The target is a DUF952 domain-containing protein from an Armatimonadota bacterium, possibly one domain of the full protein: MESLYHITTGRDWEAAVASDTPYTLSTLGKTLDEVGFIHCSFAGQVARIANHFYRDQTGLVLLTIDPARLQSPVKVESVAGTDEQFPHLYGPLHPEAVVSCQEFAPGPDGVFTFGVRSES

The starting binder is a nanobody of 119 residues: QVKLQESGGGLVQPGESLTLSCAVSVRIAIFSMMGWYRQAPGKQREMVASIGIFGDAKYLDSVKGRFTVSRDNTKNTVKLQMNSLKPEDTAIYYCNAVERLRGGDYDYWGQGTQVTVSS

Backbone model:
């Protein structure tokens, strides 16, 4: 499975790292307990999610997740309202699965962009 | 507490237009789907329009081309533009939102707003 991505705030991620505890938030202020999974994205979905749901927010970071280091299952599924499938992490996100945490902000035109090089 | 509040209903003549609005007490980005349902007296509630997280809309066949649904994630509102209204559009219109939570999809409903198109 290719890398997974999660958009969150630097504050929320730093809190998990500082306490050396699993991250248990999902999307837009919802928790893992409330939703049942942590909402993640594949590389090609990141910018679209950011531009639809995060344009009014600051202090964001983009977590890059190595699925081979996850301790909980990932289910690729859709939700009501779209046929597009997203990877959902059914359990806490442990910091050792996160291989990168980078500041994530829109460009000067107010638009988020994201892309990765292909691997072989 | 999620609260949905409809507005914009009323009494109109055939061929006129109305815009329904649904104000939501939380960020609507948490809902995978939102939309409008209607219920006339003695009839089952039916979906009129739905709109997904990326703005893809679906419509009841009898309203296609006349009604337009939109969602504004920054203003936390969903709107239904109703053009060329007909007497058969008379109903209570309900705003709906669907949230994926532990245990499945959960529906939230507003109190409804009356639309009456005179015959």
């Amino acid at each position: 499975m290719e890398s997974l991505y999660h958009i969150t705030t630097g504050r929320d991620w730093e809190a998990a790292v500082a306490s050396d505890t699993p991250y248990t938030l999902s999307t837009l202020g919802k928790t893992l307990d409330e939703v049942g999974f942590i909402h993640c994205s594949f590389a090609g979905q990141v910018a679209r999610i950011a531009n639809h749901f995060y344009r009014d927010q600051t202090g964001l970071v983009l977590l890059t997740i190595d699925p081979a280091r996850l301790q909980s299952p990932v289910k690729v599924e859709s939700v009501a309202g779209t046929d597009e499938q997203f990877p959902h992490l059914y359990g806490p996100l442990h910091p050792e699965a996160v291989v990168s945490c980078q500041e994530f902000a829109p460009g000067p035109d107010g638009v988020f962009t994201f892309g990765v090089r292909s691997e072989s | 507490q999620v609260k949905l509040q409809e507005s914009g209903g009323g009494l109109v003549q055939p061929g006129e237009s109305l815009t329904l609005s649904c104000a939501v007490s939380v960020r609507i980005a948490i809902f995978s789907m939102m939309g409008w349902y209607r219920q006339a007296p003695g009839k089952q509630r039916e979906m009129v329009a739905s709109i997904g997280i990326f703005g893809d809309a679906k419509y009841l066949d009898s309203v296609k081309g006349r009604f337009t649904v939109s969602r504004d994630n920054t203003k936390n509102t969903v709107k239904l533009q109703m053009n060329s209204l007909k007497p058969e559009d008379t109903a209570i219109y309900y705003c709906n939102a669907v949230e994926r939570l532990r245990g499945g999809d959960y529906d939230y409903w507003g109190q409804g707003t009356q639309v009456t198109v005179s015959s």

The site combines helical residues such as Ile49, His52 and Phe53 with strand residues such as Glu77 and Phe86, and a loop running from Val79 to Thr82. The nanobody's CDR1 and CDR2 reach both the helical patch and that loop, while CDR3 lies against target Val35, Phe37 and Glu77. Numbering is sequential along each chain, not by an antibody scheme.

All structures and binding effects here are computed, and none is measured in a laboratory. Each candidate mutates the best design so far and is compared with it.

## Candidate 1: Ser32

What happens when the binder's Ser32, in CDR1, is mutated to Gly?

Result: The calculation disfavors it. Serine packs against target Val79 and hydrogen-bonds to the backbone of Ala80. The glycine version cannot be placed with confidence, so any structural explanation is uncertain. Ser32 stays.

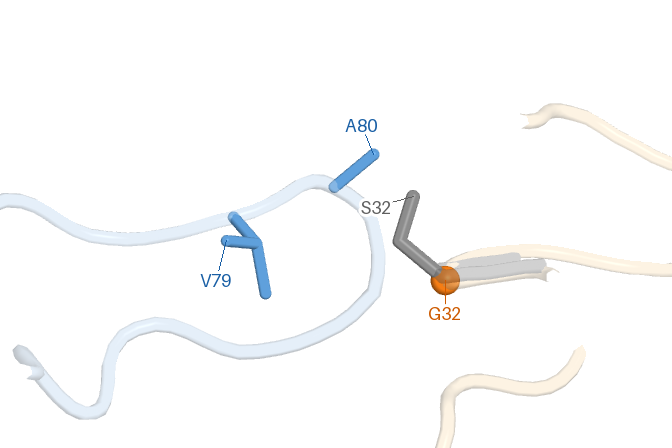
Ser32 to Gly near target Val79 and Ala80, with the old side chain gray, the new one orange and target residues blue. These views use one predicted model apiece and draw its polar contacts as dashes; the text counts only contacts that most of the models share.

## Candidate 2: Gly55

How does Gly55 to Asp, in CDR2, affect the complex?

Result: Computed binding goes up. Glycine has no consistent contact, while aspartate grazes target His52, and the binder's Ile30 picks up target Lys30. So light a touch explains little, though a negative charge may suit a patch that includes target Arg48. Asp55 is carried forward.

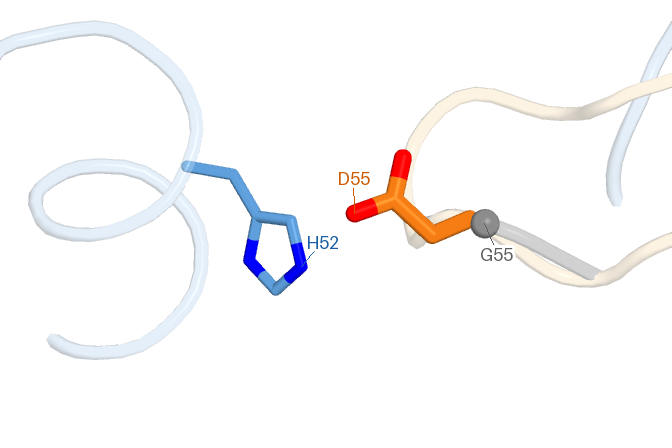
Gly55 to Asp beside target His52.

## Candidate 3: Phe31

What does Phe31 to Ser do in CDR1?

Result: Predicted affinity rises, and Ser31 is kept. The phenylalanine has no stable partner, whereas serine hydrogen-bonds to target His88. The binder also shifts: its Arg27 gains target Leu28 and the Lys30 backbone, while its Ala29 leaves target Phe53. A small polar side chain probably lets the loop settle better.

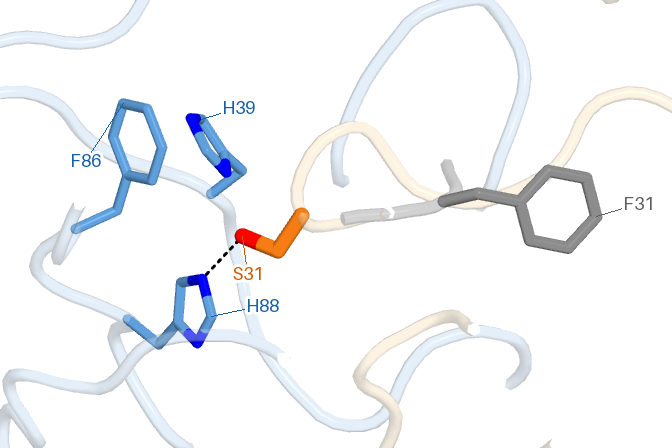
Phe31 to Ser near target His39, Phe86 and His88, with the old binder overlaid on the new pose.

## Candidate 4: Val98

How does CDR3 respond to Val98 to Arg?

Result: The mutation is predicted to stabilize the complex and is carried forward. Valine touches only target Val79. Arginine keeps that contact, extends to Ala80 and hydrogen-bonds to its backbone. Its long stem and polar tip seem suited to a loop offering both hydrocarbon and backbone oxygen.

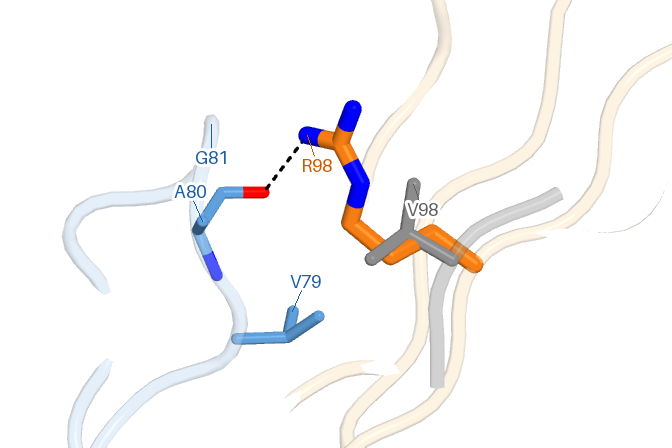
Val98 to Arg at target Val79, Ala80 and Gly81.

## Candidate 5: Met33

What follows from Met33 to Ala in CDR1?

Result: This candidate ranks lower and is set aside. Methionine rests on target Gly81 and Thr82, while alanine meets Ala80 instead. The binder's Ser31 loses its bond to target His88, and Arg98 its bond to target Ala80. In this setting, the shorter side chain may unsettle neighboring contacts.

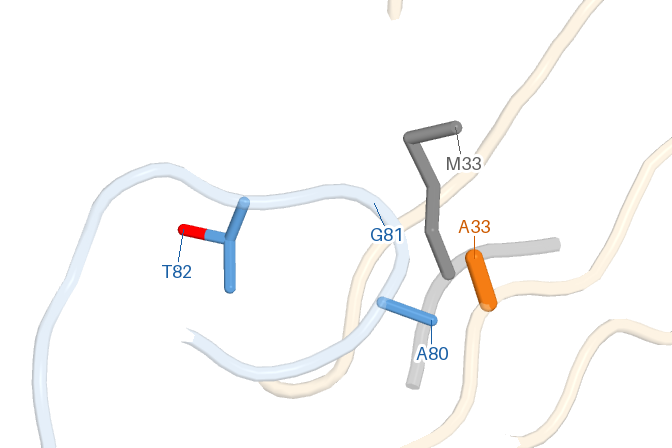
Met33 to Ala beside target Ala80, Gly81 and Thr82.

## Candidate 6: Arg100

What is the effect of Arg100 to Tyr in CDR3?

Result: Computed binding drops sharply, so Arg100 stays. Arginine lies against target Phe37 and Val79 and forms a salt bridge with Glu77. Tyrosine contacts only target Ala80, and the binder moves. A neutral ring cannot replace the charge pair, a likely cause of the drop.

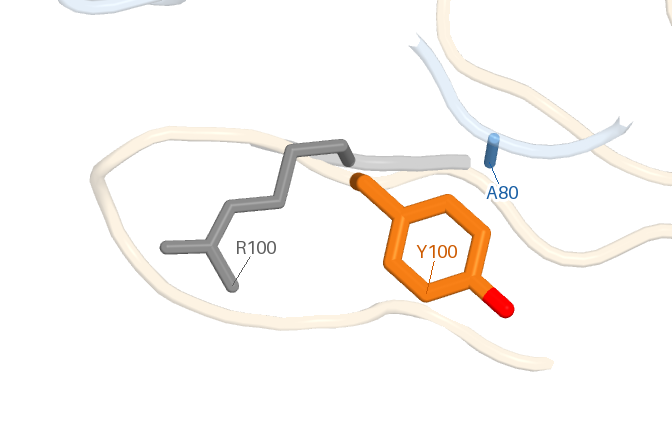
Arg100 to Tyr near target Ala80, with the old binder overlaid on the new pose.

## Candidate 7: Ile30

Does Ile30 to Leu, in CDR1, make a difference?

Result: Predicted affinity falls. Isoleucine nestles among target Thr27, Leu28, His39, Ile49 and Phe53. Leucine trades Thr27 and Leu28 for Val79, and the binder's Ser31 parts from target His88. The isomers differ in where they branch, suggesting that this pocket is sensitive to shape. Ile30 remains.

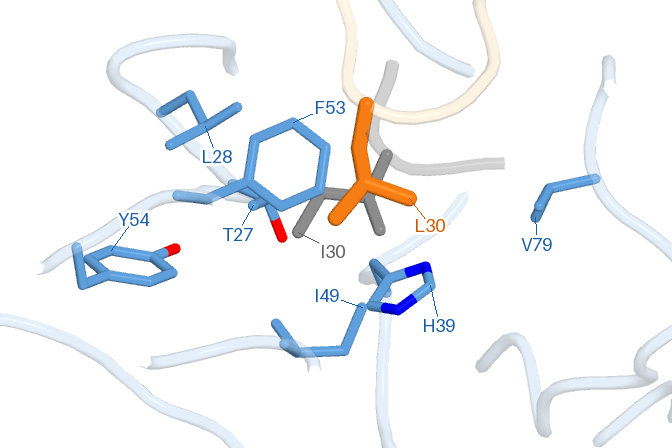
Ile30 to Leu among target Thr27, Leu28, His39, Ile49, Phe53 and Val79.

## Candidate 8: Ile28

What about Ile28 to Val, also in CDR1?

Result: Computed binding is essentially unchanged. Either side chain only brushes target Lys30, so the extra methyl group apparently matters little. The best design so far retains Ile28.

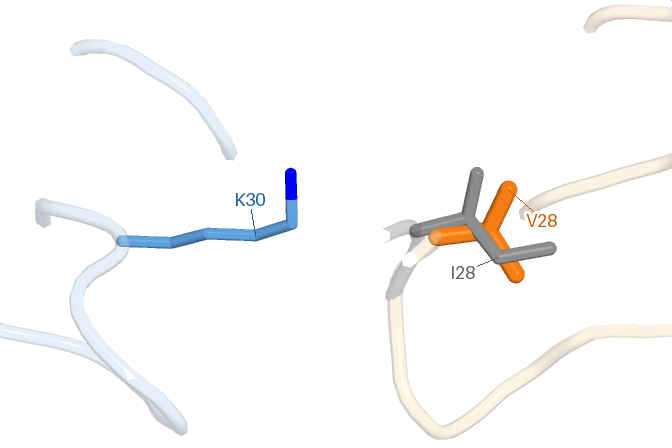
Ile28 to Val beside target Lys30.

## Candidate 9: Ser32

How does Ser32 to Gly fare now that Ser31, Asp55 and Arg98 are in place?

Result: It is strongly disfavored by the calculation. Serine now only skims target Val79 and Thr82, and glycine skims Ala80. The larger changes lie elsewhere: the binder's Ser31, Met33 and Arg98 lose target His88, Thr82 and Val79, respectively. Glycine may leave CDR1 too flexible, and Ser32 stays.

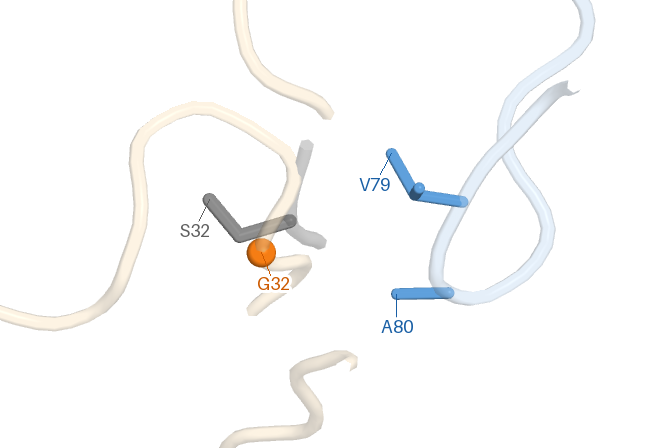
Ser32 to Gly near target Val79 and Ala80.

## Candidate 10: Asp55

What happens with Asp55 to Arg in CDR2?

Result: The candidate ranks far lower and is dropped. Arginine packs more closely on target His52 than aspartate does, but the binder's Ile53 loses target Phe86 and the Ser31 bond to target His88 disappears. Together with the glycine comparison, this suggests a preference for negative charge here.

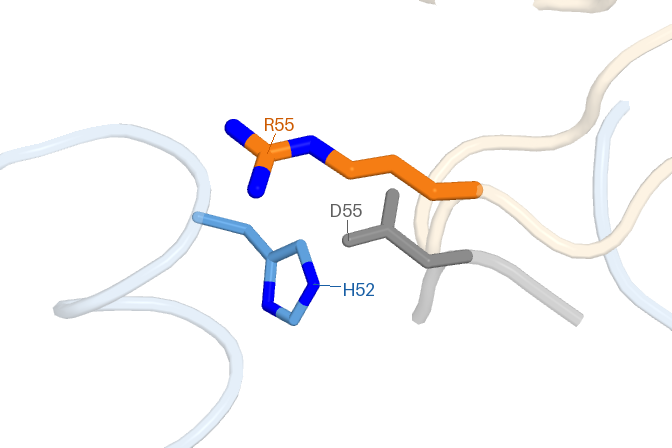
Asp55 to Arg beside target His52.

## Candidate 11: Ser32

How does the interface take Ser32 to Arg?

Result: The mutation is predicted to destabilize the complex greatly, so serine stays. In place of light contact with target Val79 and Thr82, arginine brings a positive charge close to target Lys30. The binder's Arg27 and Ser31 also lose hydrogen bonds. Repulsion may add to a general disturbance of CDR1.

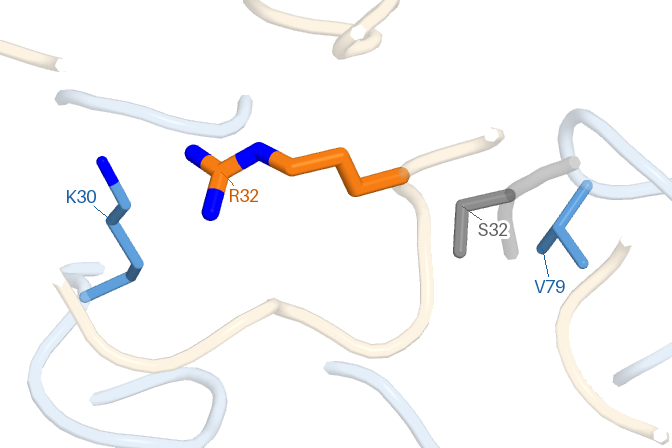
Ser32 to Arg near target Lys30 and Val79.

## Candidate 12: Ile30

What does Ile30 to His bring?

Result: Computed binding goes down, and Ile30 is retained. Histidine hydrogen-bonds to target Thr27 and His39 and reaches Tyr54, but gives up Ile49. The binder's Arg98 and Asp105 both lose target Val79. As with leucine, a different shape in this pocket seems to cost contacts elsewhere.

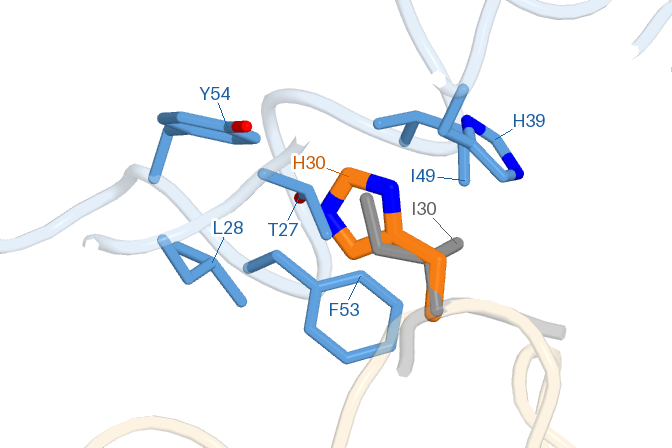
Ile30 to His among target Thr27, Leu28, His39, Ile49, Phe53 and Tyr54.

## Candidate 13: Ser32

What is the outcome of Ser32 to Asp?

Result: Predicted affinity falls steeply. Aspartate leaves target Val79 and Thr82 for faint contact with Ala80, and the binder's Arg27 and Ser31 again lose hydrogen bonds. Since glycine and both charges are disfavored, serine's likely role is to hold the shape of CDR1. It stays.

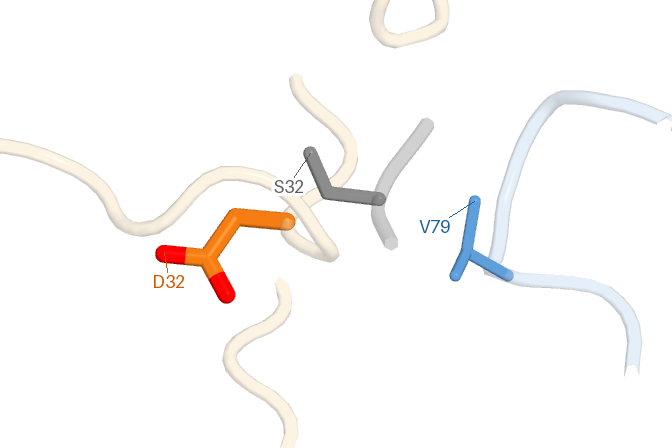
Ser32 to Asp near target Val79.

## Candidate 14: Ile28, Ser31 and Met33

What do Ile28 to Leu, Ser31 to Gly and Met33 to Pro do together in CDR1?

Result: The calculation disfavors the combination, and none is kept. Leucine grazes target Lys30 as isoleucine does. Glycine lacks the hydroxyl that bonds to target His88, and proline exchanges target Gly81 and Thr82 for Ala80. The binder's Arg98 also loses its bond to target Ala80. No single mutation can be blamed.

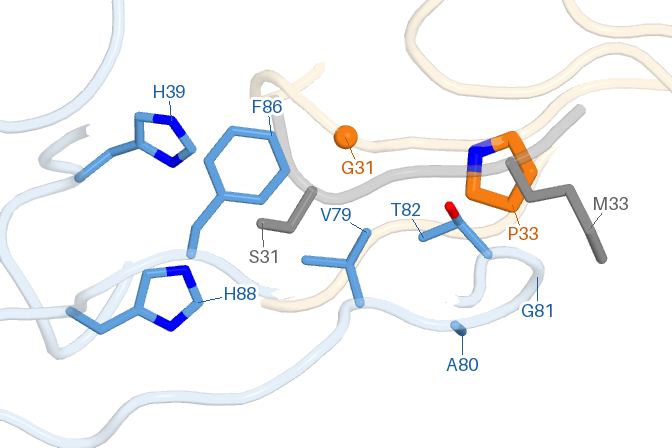
Met33 to Pro and Ser31 to Gly near target His88 and the loop from Val79 to Thr82.

## Candidate 15: Asp105

How does Asp105 to Arg, in CDR3, compare?

Result: It ranks much lower, so Asp105 remains. Aspartate sits against target Val79 and Ala80 and hydrogen-bonds to the Ala80 backbone. Arginine finds no lasting contact, and the binder's Arg98 loses target Val79. A second positive charge beside Arg98 may push this part of CDR3 out of place.

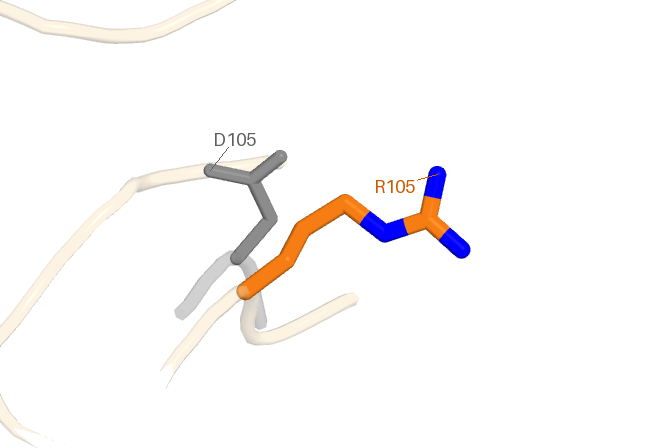
Asp105 to Arg, with the old binder overlaid on the new pose and no target residue close enough to draw.

## Candidate 16: Lys58

What does Lys58 to Asp change in CDR2?

Result: Computed binding goes down by a wide margin, and Lys58 stays. Lysine only just reaches target Gly81, and aspartate has no regular partner. That small loss hardly explains the drop, though target Asp83 and Glu84 on the same loop might repel an acid.

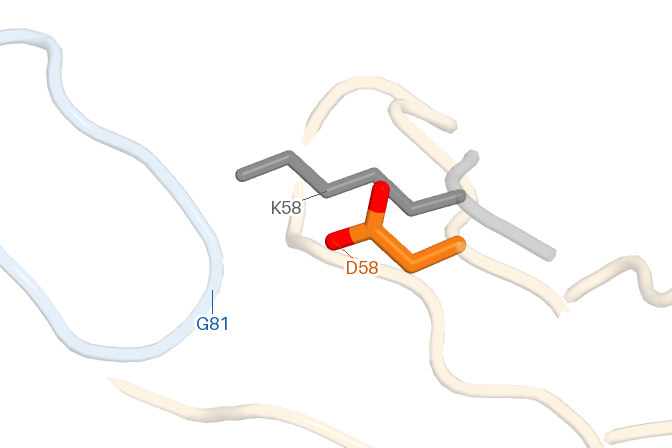
Lys58 to Asp near target Gly81.

## Candidate 17: Leu101

What happens when Leu101, in CDR3, is mutated to Phe?

Result: Predicted affinity is far lower, so leucine is retained. Both side chains pack on target Val35, leaving the result unexplained locally. The binder's Arg27 and Ser31 lose their bonds to target Lys30 and His88, so the bulkier ring may disturb how the nanobody sits.

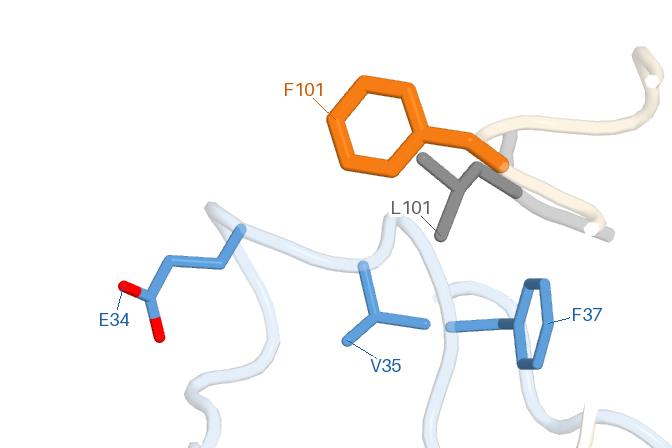
Leu101 to Phe near target Glu34, Val35 and Phe37.

## Candidate 18: Ala29, Met33 and Ile53

What is the joint effect of Ala29 to Asn and Met33 to Ala in CDR1, with Ile53 to Pro in CDR2?

Result: The combination is favored by the calculation and kept whole. Asparagine extends alanine's light contact with target Lys30 to Val35 and Phe37. Ala33 skims target Val79 and Thr82 where methionine packed on Gly81 and Thr82, and proline preserves isoleucine's contacts with target Phe53 and Phe86.

The binder's Ile30 gains target Phe86, Ser31 bonds to target His39, and Arg100 reaches target His88, while Arg27 loses its salt bridge to target Asp56. No one mutation earns the credit. Met33 to Ala ranks lower alone, so the other mutations either outweigh its cost or change its effect.

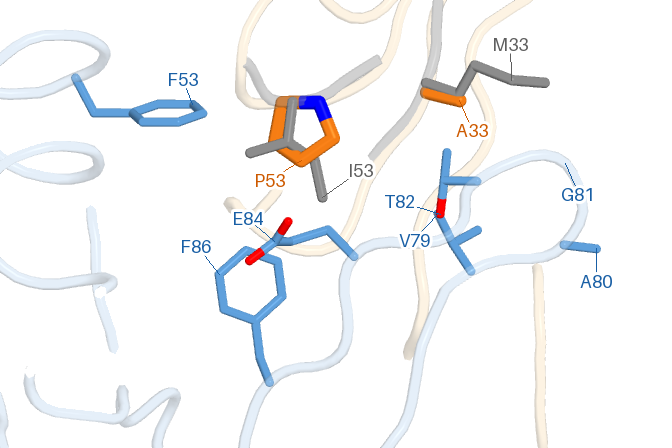
Ile53 to Pro and Met33 to Ala near target Phe53, Phe86 and the loop from Val79 to Thr82.

## What the target wants

The best design overall is candidate 18: QVKLQESGGGLVQPGESLTLSCAVSVRINISSAMGWYRQAPGKQREMVASIGPFDDAKYLDSVKGRFTVSRDNTKNTVKLQMNSLKPEDTAIYYCNARERLRGGDYDYWGQGTQVTVSS

It carries Asn29, Ser31, Ala33, Pro53, Asp55 and Arg98. Its interface is modelled with confidence, and its predicted binding is far better than the starting design's.

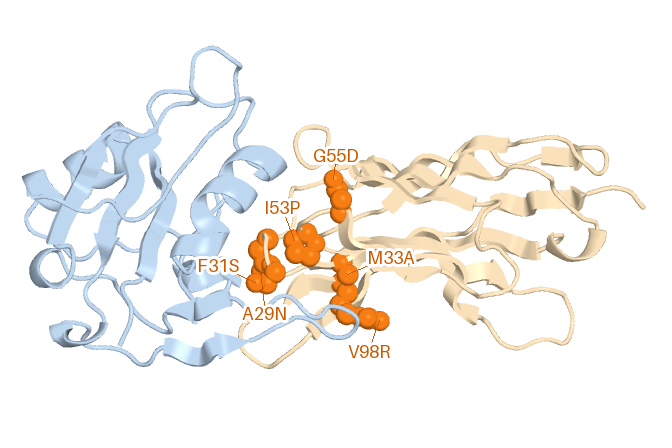
The whole final complex, with the target pale blue, the binder pale orange and side chains that differ from the start as orange spheres.

In CDR1, the predictions favor isoleucine at 30 for the pocket between target Leu28, His39 and Phe53, a small hydroxyl at 31 for target His39 and His88, and serine at 32. Most disfavored candidates lose the bond from Ser31 to target His88, even when the mutation lies elsewhere.

In CDR2, they favor an acid at 55 and lysine at 58. Pro53 and the untested Phe54 supply nonpolar packing against target Phe86 and the helical patch. In CDR3, they favor Arg100 paired with target Glu77, Leu101 on target Val35, and Arg98 and Asp105 holding the target's Ala80 backbone.

The calculations argue against leucine or histidine at binder position 30, glycine or charge at 32, charge reversals at 55, 58 and 105, and the aromatic rings tried at 100 and 101. They favor alanine at 33 only in the company of Asn29 and Pro53.